# Tuning a minibinder against a bacterial toxin

The target is a bacterial toxin: MSIRWDPLKNEWLKRTRGISFEDILRAPFVAIEQHPKRPNQKLMLFEREGYIWVVPYVENGEEVFLKTLFPSRMYTKKWIRGELE

The starting design is an 82-residue minibinder: SEEERRFEEMLKVAPSFVDDIVMIAMDFKGMSEEEALRRARRRAIRNLIKIYEGGGEPSPEKRRRIEEAVDEAIRRYREKHQ

Here is the predicted structure of the unmutated complex.
Amino acid sequence: MSIRWDPLKNEWLKRTRGISFEDILRAPFVAIEQHPKRPNQKLMLFEREGYIWVVPYVENGEEVFLKTLFPSRMYTKKWIRGELE
Amino acid sequence: SEEERRFEEMLKVAPSFVDDIVMIAMDFKGMSEEEALRRARRRAIRNLIKIYEGGGEPSPEKRRRIEEAVDEAIRRYREKHQ
Repeated sequence: MSIRWDPLKNEWLKRTRGISFEDILRAPFVAIEQHPKRPNQKLMLFEREGYIWVVPYVENGEEVFLKTLFPSRMYTKKWIRGELE
Repeated sequence: SEEERRFEEMLKVAPSFVDDIVMIAMDFKGMSEEEALRRARRRAIRNLIKIYEGGGEPSPEKRRRIEEAVDEAIRRYREKHQ
């Protein structure tokens, strides 16, 4: 399985949100969730500095394409309550 | 010029910022589309200004081009989603 992303998007995410895809992939993995609105996307959840970061992705064969990353208050609350997974 | 080329490449990110902000606002925060698009305009413009490489504030001309790129991205979003 290979993990890919748009390199320009990754650069801009680092500049605007302070974290790149490489950075978030090094954080502790928490769970896989289904995207609440997009049936062809899933979410990788990572913990970083006490907060859950969401990475939506699509699968194409053995490749995973990461779409974006953002912190989530809702998933952080679920994580604290032991409700993820 | 190289500076102009880099600026044009930066503007191409506007649709991605709009798409991300709208998706997060609507799909994860429960905002209406109208509220999400207003948020996307403000934040995408701010993000592009933040990553602008011209050493400080963009000129009025470059600010207009940033705003136009975001407004065009929003127009395309509306056309795509009715």

Every structure and every verdict on binding here comes from computation, not from experiment.

## Helix 1 and the target's loops

The first variant changes D to G at position 27 of the binder, and it ranks far lower than the starting design. D27, on helix 1, rests against the target's H35 and K37 and forms a salt bridge with its R38. Glycine offers neither packing nor charge and tends to loosen a helix, which may be why no reliable binding pose emerges. The starting design remains the current lead.

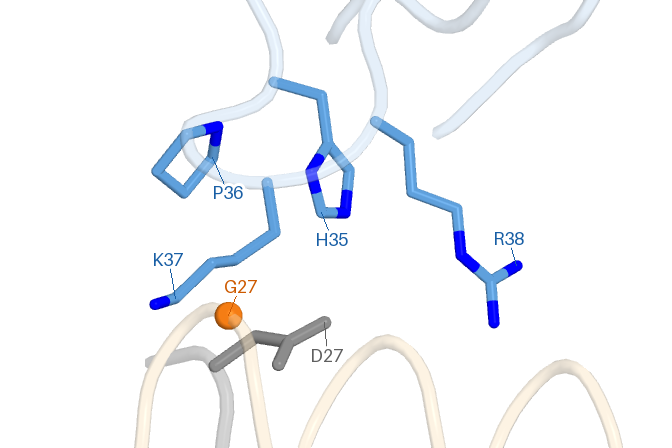
D to G at binder position 27, with the old side chain in gray, the new residue in orange and target residues H35, P36, K37 and R38 in blue. Throughout, dashed lines are the polar contacts of just the one model drawn; the discussion ignores those that don't recur across predictions.

The next variant combines E to K at position 9 with F to A at position 28, and predicted binding is greatly reduced. The binder's E9 only grazes target L8, whereas its F28 nestles among target H35, P36, L43, F70 and Y75. The variant cannot be placed with confidence. Losing the aromatic ring is the likelier cause, though the two mutations are not tested separately.

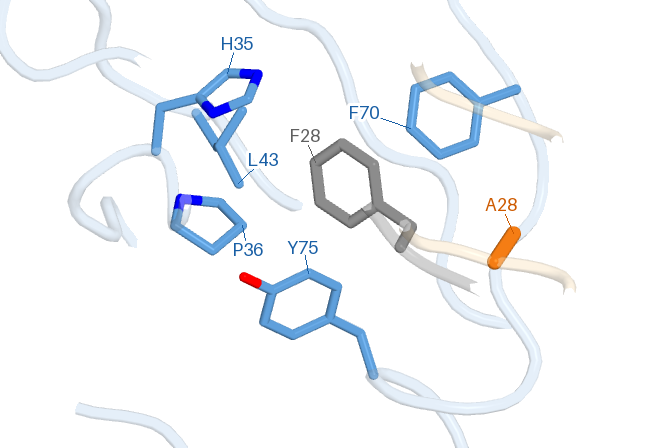
F to A at binder position 28, with target H35, P36, L43, F70 and Y75.

With D to P at position 20, the design comes out far behind. The binder's D20 makes a salt bridge with target K9 and both touches and hydrogen-bonds to target T68. Proline cannot make these polar interactions and tends to kink a helix, and either effect could explain why the bound position becomes uncertain.

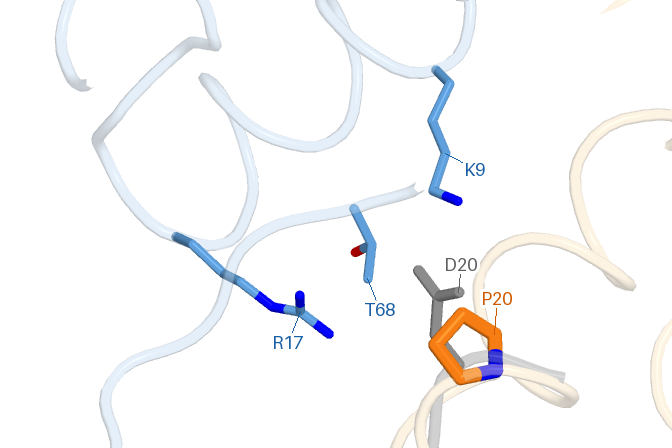
D to P at binder position 20, laid onto the earlier design's pose, with target K9, R17 and T68.

Changing I to M at position 24 is expected to hurt. Both side chains lie against target F70, and the variant even adds a salt bridge from binder D20 to target R17. The contacts do not explain the drop, although rigid, branched isoleucine may fit the ring better than flexible methionine.

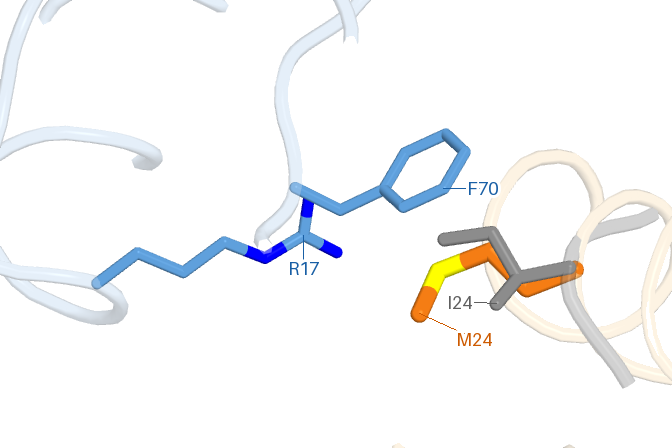
I to M at binder position 24, with target R17 and F70.

A variant with M to L at position 26 ranks lower. Either residue only brushes target K37. Elsewhere, binder F17 gains contact with target T16 and binder D20 pairs with target R17, while binder M23 loses its packing against target R38. Any cost therefore seems indirect.

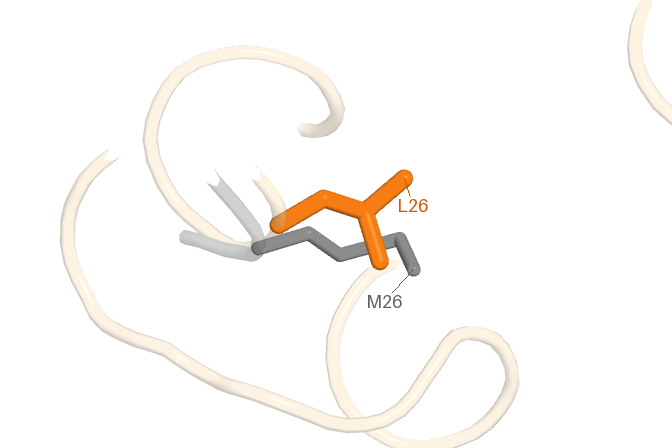
M to L at binder position 26, with no target residue near enough to be drawn.

Mutating F to Y at position 28 sharply reduces predicted binding. Tyrosine adds only a hydroxyl to the ring held by target H35, P36, L43, F70 and Y75, yet no dependable pose remains. This largely hydrophobic pocket may have neither room nor a hydrogen-bond partner for that group.

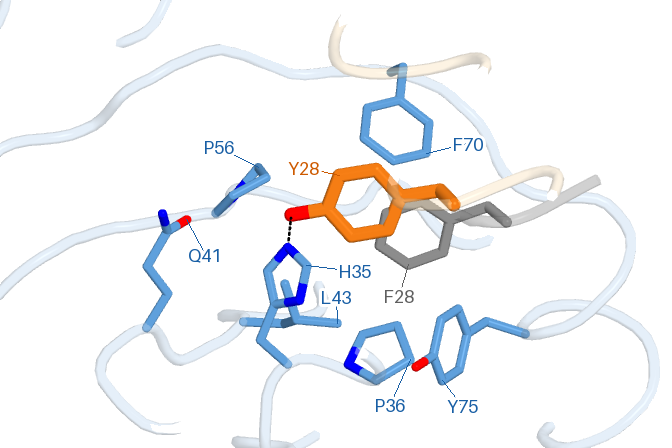
F to Y at binder position 28, with target residues including H35, P36, L43, F70 and Y75.

## Both helices, from target K9 across to F70

With S to W at position 16, predicted binding is greatly improved. The binder's serine touches and hydrogen-bonds to target K9, while tryptophan spreads across K9, W12 and L13 of the target helix. Burying that broad nonpolar surface probably outweighs the lost hydrogen bond.

Nearby, binder F17 gains contact with target T16, binder D20 switches its salt bridge from target K9 to R17, and binder I51 leaves target W12. The F17 contact and the R17 bridge also appear in lower-ranked variants, so the tryptophan's own packing is the better explanation. This variant becomes the current lead.

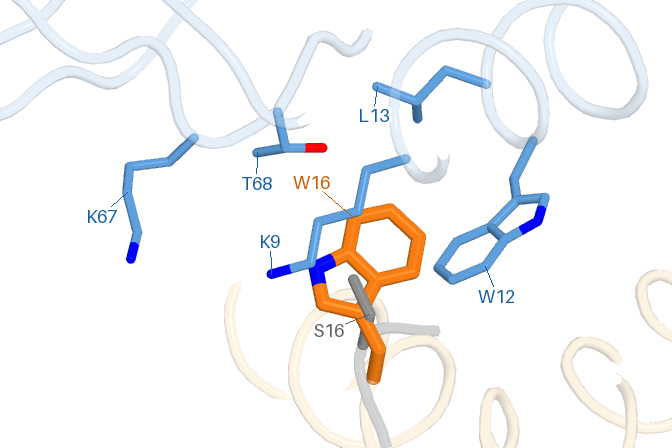
S to W at binder position 16, with target K9, W12, L13, K67 and T68.

On helix 2, N to T at position 47 comes out behind the current lead. Both residues sit against target T16. Binder D20 regains its bridge to target K9, but binder F28 loses touch with target Y75. Threonine branches close to the backbone and may shift how the helices sit on the target.

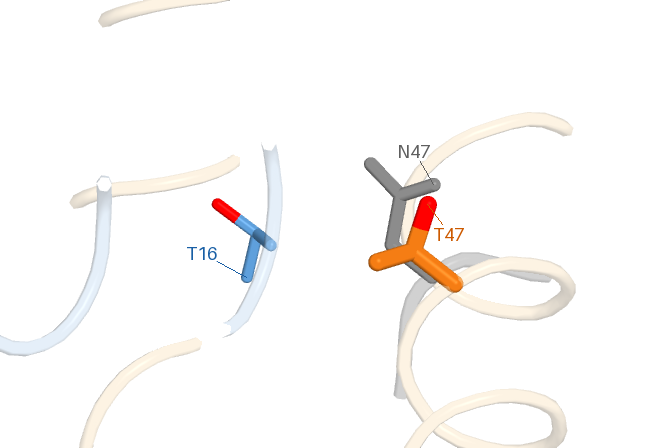
N to T at binder position 47, with the old binder laid onto the new pose beside target T16.

The mutation I to Y at position 24 is expected to hurt badly. Isoleucine lies against target F70, whereas the tyrosine variant finds no convincing way to dock. Together with the methionine result, this suggests a space suited to a compact hydrophobic side chain.

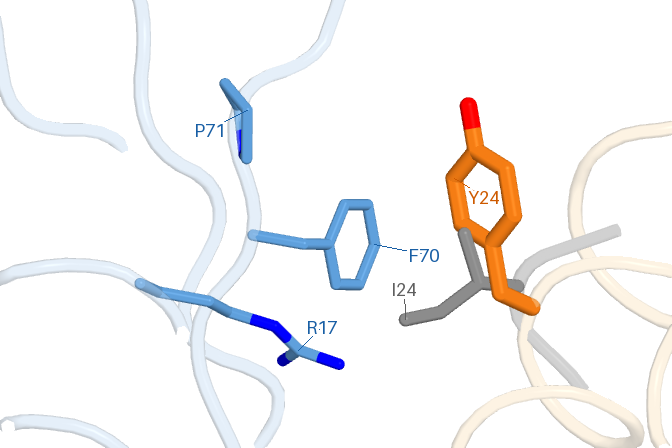
I to Y at binder position 24, with target R17, F70 and P71.

Pairing R to Q at position 43 with N to D at position 47 gives a variant that ranks higher. Binder position 43 makes no lasting target contact with either residue, D47 keeps the contact with target T16, and binder I51 returns to target W12. Both mutations make helix 2 more negative, which may suit a target stretch bearing R15 and R17. Neither can take the credit alone, and both pass into the current lead.

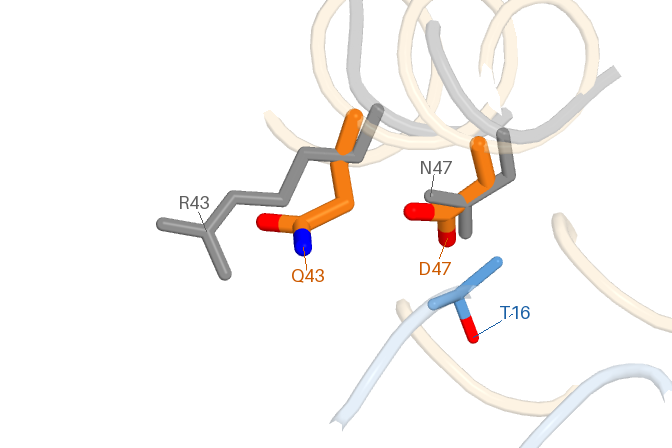
R to Q at binder position 43 and N to D at position 47, with target T16.

Predicted binding is reduced by E to I at position 9. Neither residue keeps steady contact with the target, so the contacts offer no explanation. An exposed position on a helix may simply favor glutamate over a hydrophobic side chain.

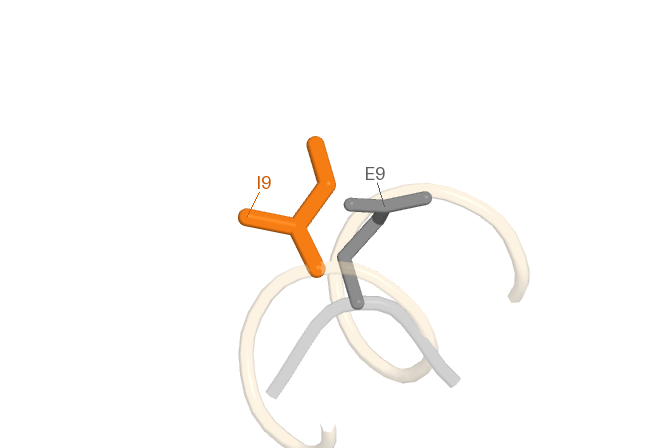
E to I at binder position 9, with no target residue within drawing range.

Changing D to W at position 47 puts the design far behind. Tryptophan still meets target T16, but binder W16 loses its packing with target K9 and L13. Binder D20 also stops packing against target T68, although it gains a bridge to target K9. The bulky ring appears to disturb the seating of the neighboring helix.

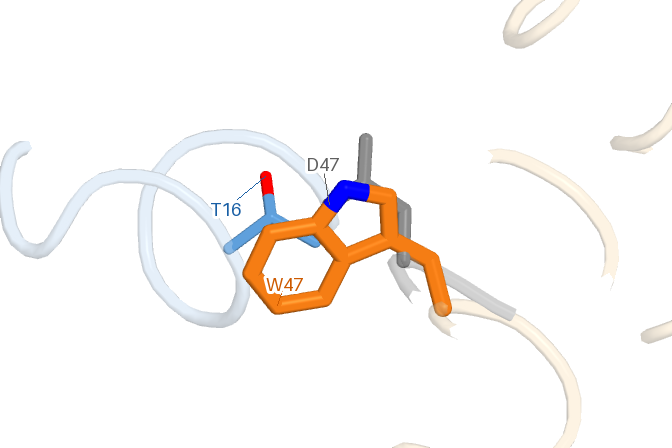
D to W at binder position 47, with target T16.

The mutation V to G at position 13 is expected to help. Valine presses against target W12, while glycine hardly reaches it, so the contacts alone do not account for the gain. Removing the side chain might ease crowding around target W12 and the binder's W16, one helical turn from position 13. G13 joins the current lead.

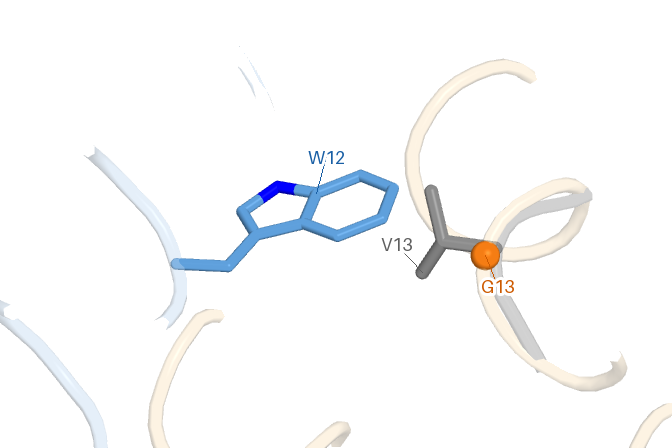
V to G at binder position 13, with target W12.

## Binder positions facing the target helix

A variant combining W to S at position 16 with D to N at position 47 ranks far lower. In the current lead, these binder positions cover target K9, L13 and T16. With both starting residues restored, the binder adopts a different pose: its S16 hydrogen-bonds to target K42 and E59, and its N47 touches target E33 and bonds to the backbone of target I32 and Q34. W16 and D47 together seem to help hold the original placement.

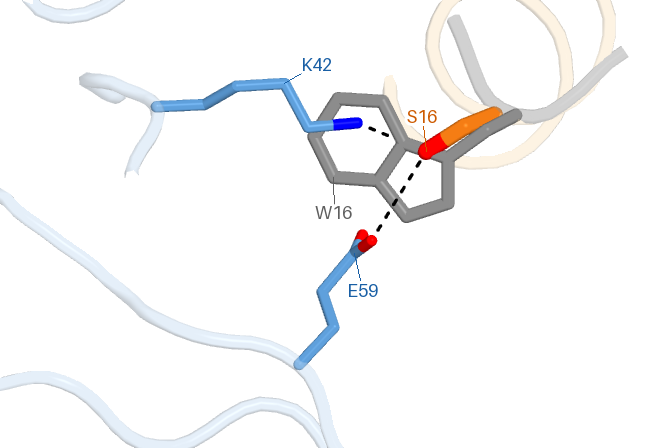
W to S at binder position 16, with the old binder laid onto the new pose near target K42 and E59.

Made alone, W to S at position 16 reduces predicted binding. A hydrogen bond to target K9 replaces the ring's packing against target K9 and L13, and binder D20 moves its bridge from target R17 back to K9. New contacts from binder E9 to target L8 and from binder M23 to target H35 evidently do not compensate. The drop is smaller than for the double mutation, suggesting that D47 contributes in its own right, at least when position 16 is serine.

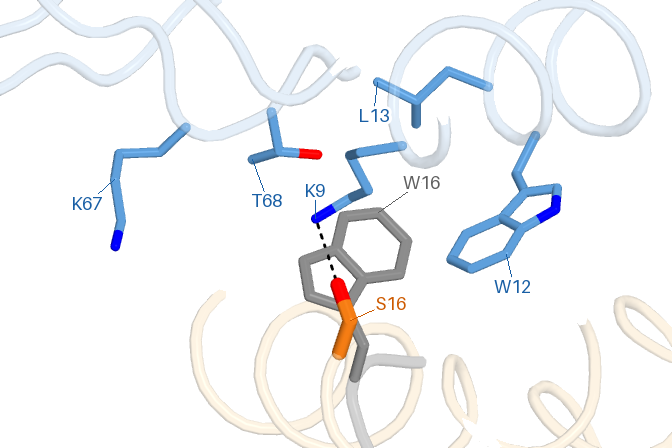
W to S at binder position 16, with target K9, W12, L13, K67 and T68.

## The pocket around target L43 and F70

With F to H at position 28, the variant comes out far behind the current lead, whose F28 contacts target H35, P36, L43, V54, F70 and Y75. Histidine hydrogen-bonds to target H35 but no longer reaches V54 or Y75, and binder M26 gains a backbone hydrogen bond with target K37. These polar gains seem a poor exchange for filling a hydrophobic pocket.

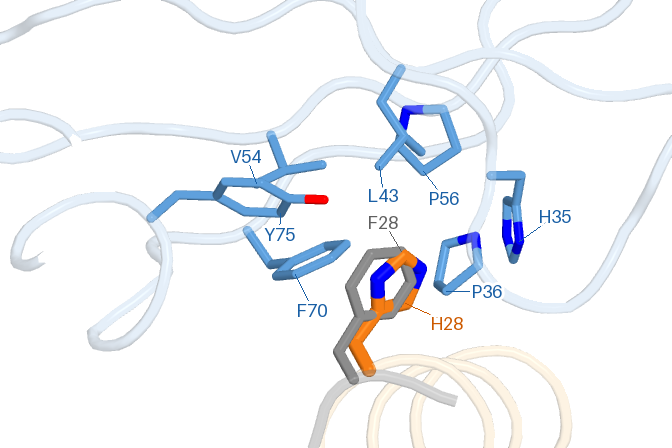
F to H at binder position 28, with target residues including H35, L43, V54, F70 and Y75.

Predicted binding falls steeply with F to K at position 28. Where phenylalanine fills the pocket, lysine yields no trustworthy pose, probably because it lacks a flat ring and its charge is costly to bury.

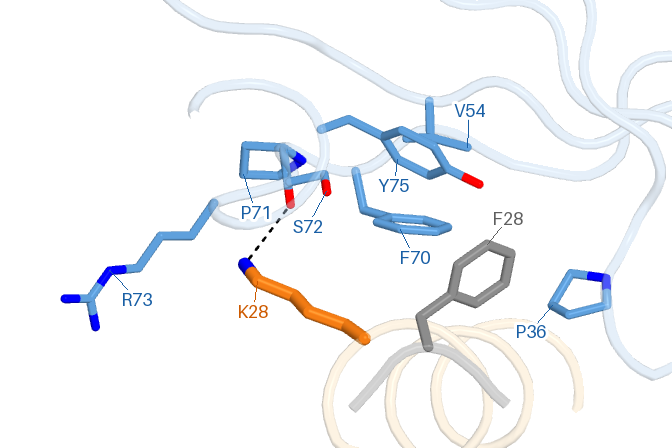
F to K at binder position 28, with target residues including P36, V54, F70 and Y75.

## The whole interface

The best design overall ranks far higher than the start, and its interface is predicted with confidence. It carries V to G at position 13, S to W at position 16, R to Q at position 43 and N to D at position 47.

Its sequence is: SEEERRFEEMLKGAPWFVDDIVMIAMDFKGMSEEEALRRARRQAIRDLIKIYEGGGEPSPEKRRRIEEAVDEAIRRYREKHQ

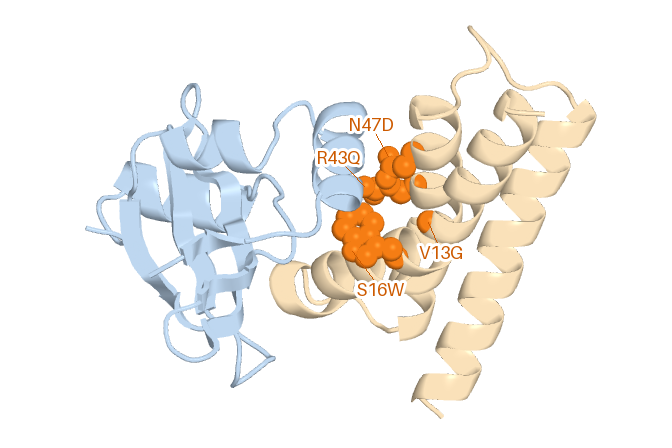
The whole final complex, with the target in pale blue, the binder in pale orange and the side chains that differ from the start as orange spheres.

The predictions favor a binder with two aromatic anchors on helix 1: tryptophan at position 16 against target K9 and L13, and phenylalanine at position 28 in the pocket around target L43, V54, F70 and Y75. Between them, they favor a compact isoleucine at position 24 against target F70, an aspartate at position 20 for target R17 and T68, and another at position 27 for target R38.

Along the target helix, binder F17, D47, K50 and I51 cover the target's W12 and T16, although only position 47 among these is varied. Aspartate is preferred there, in company with glutamine at position 43, and glycine ranks above valine at position 13 with W16 present.

The predictions disfavor polar or charged replacements for binder F28, even ring-shaped ones, along with longer side chains at position 24, threonine or tryptophan at position 47, and helix-breaking residues in place of D20 or D27. They also favor keeping the binder's E9 and M26, despite how little either touches the target.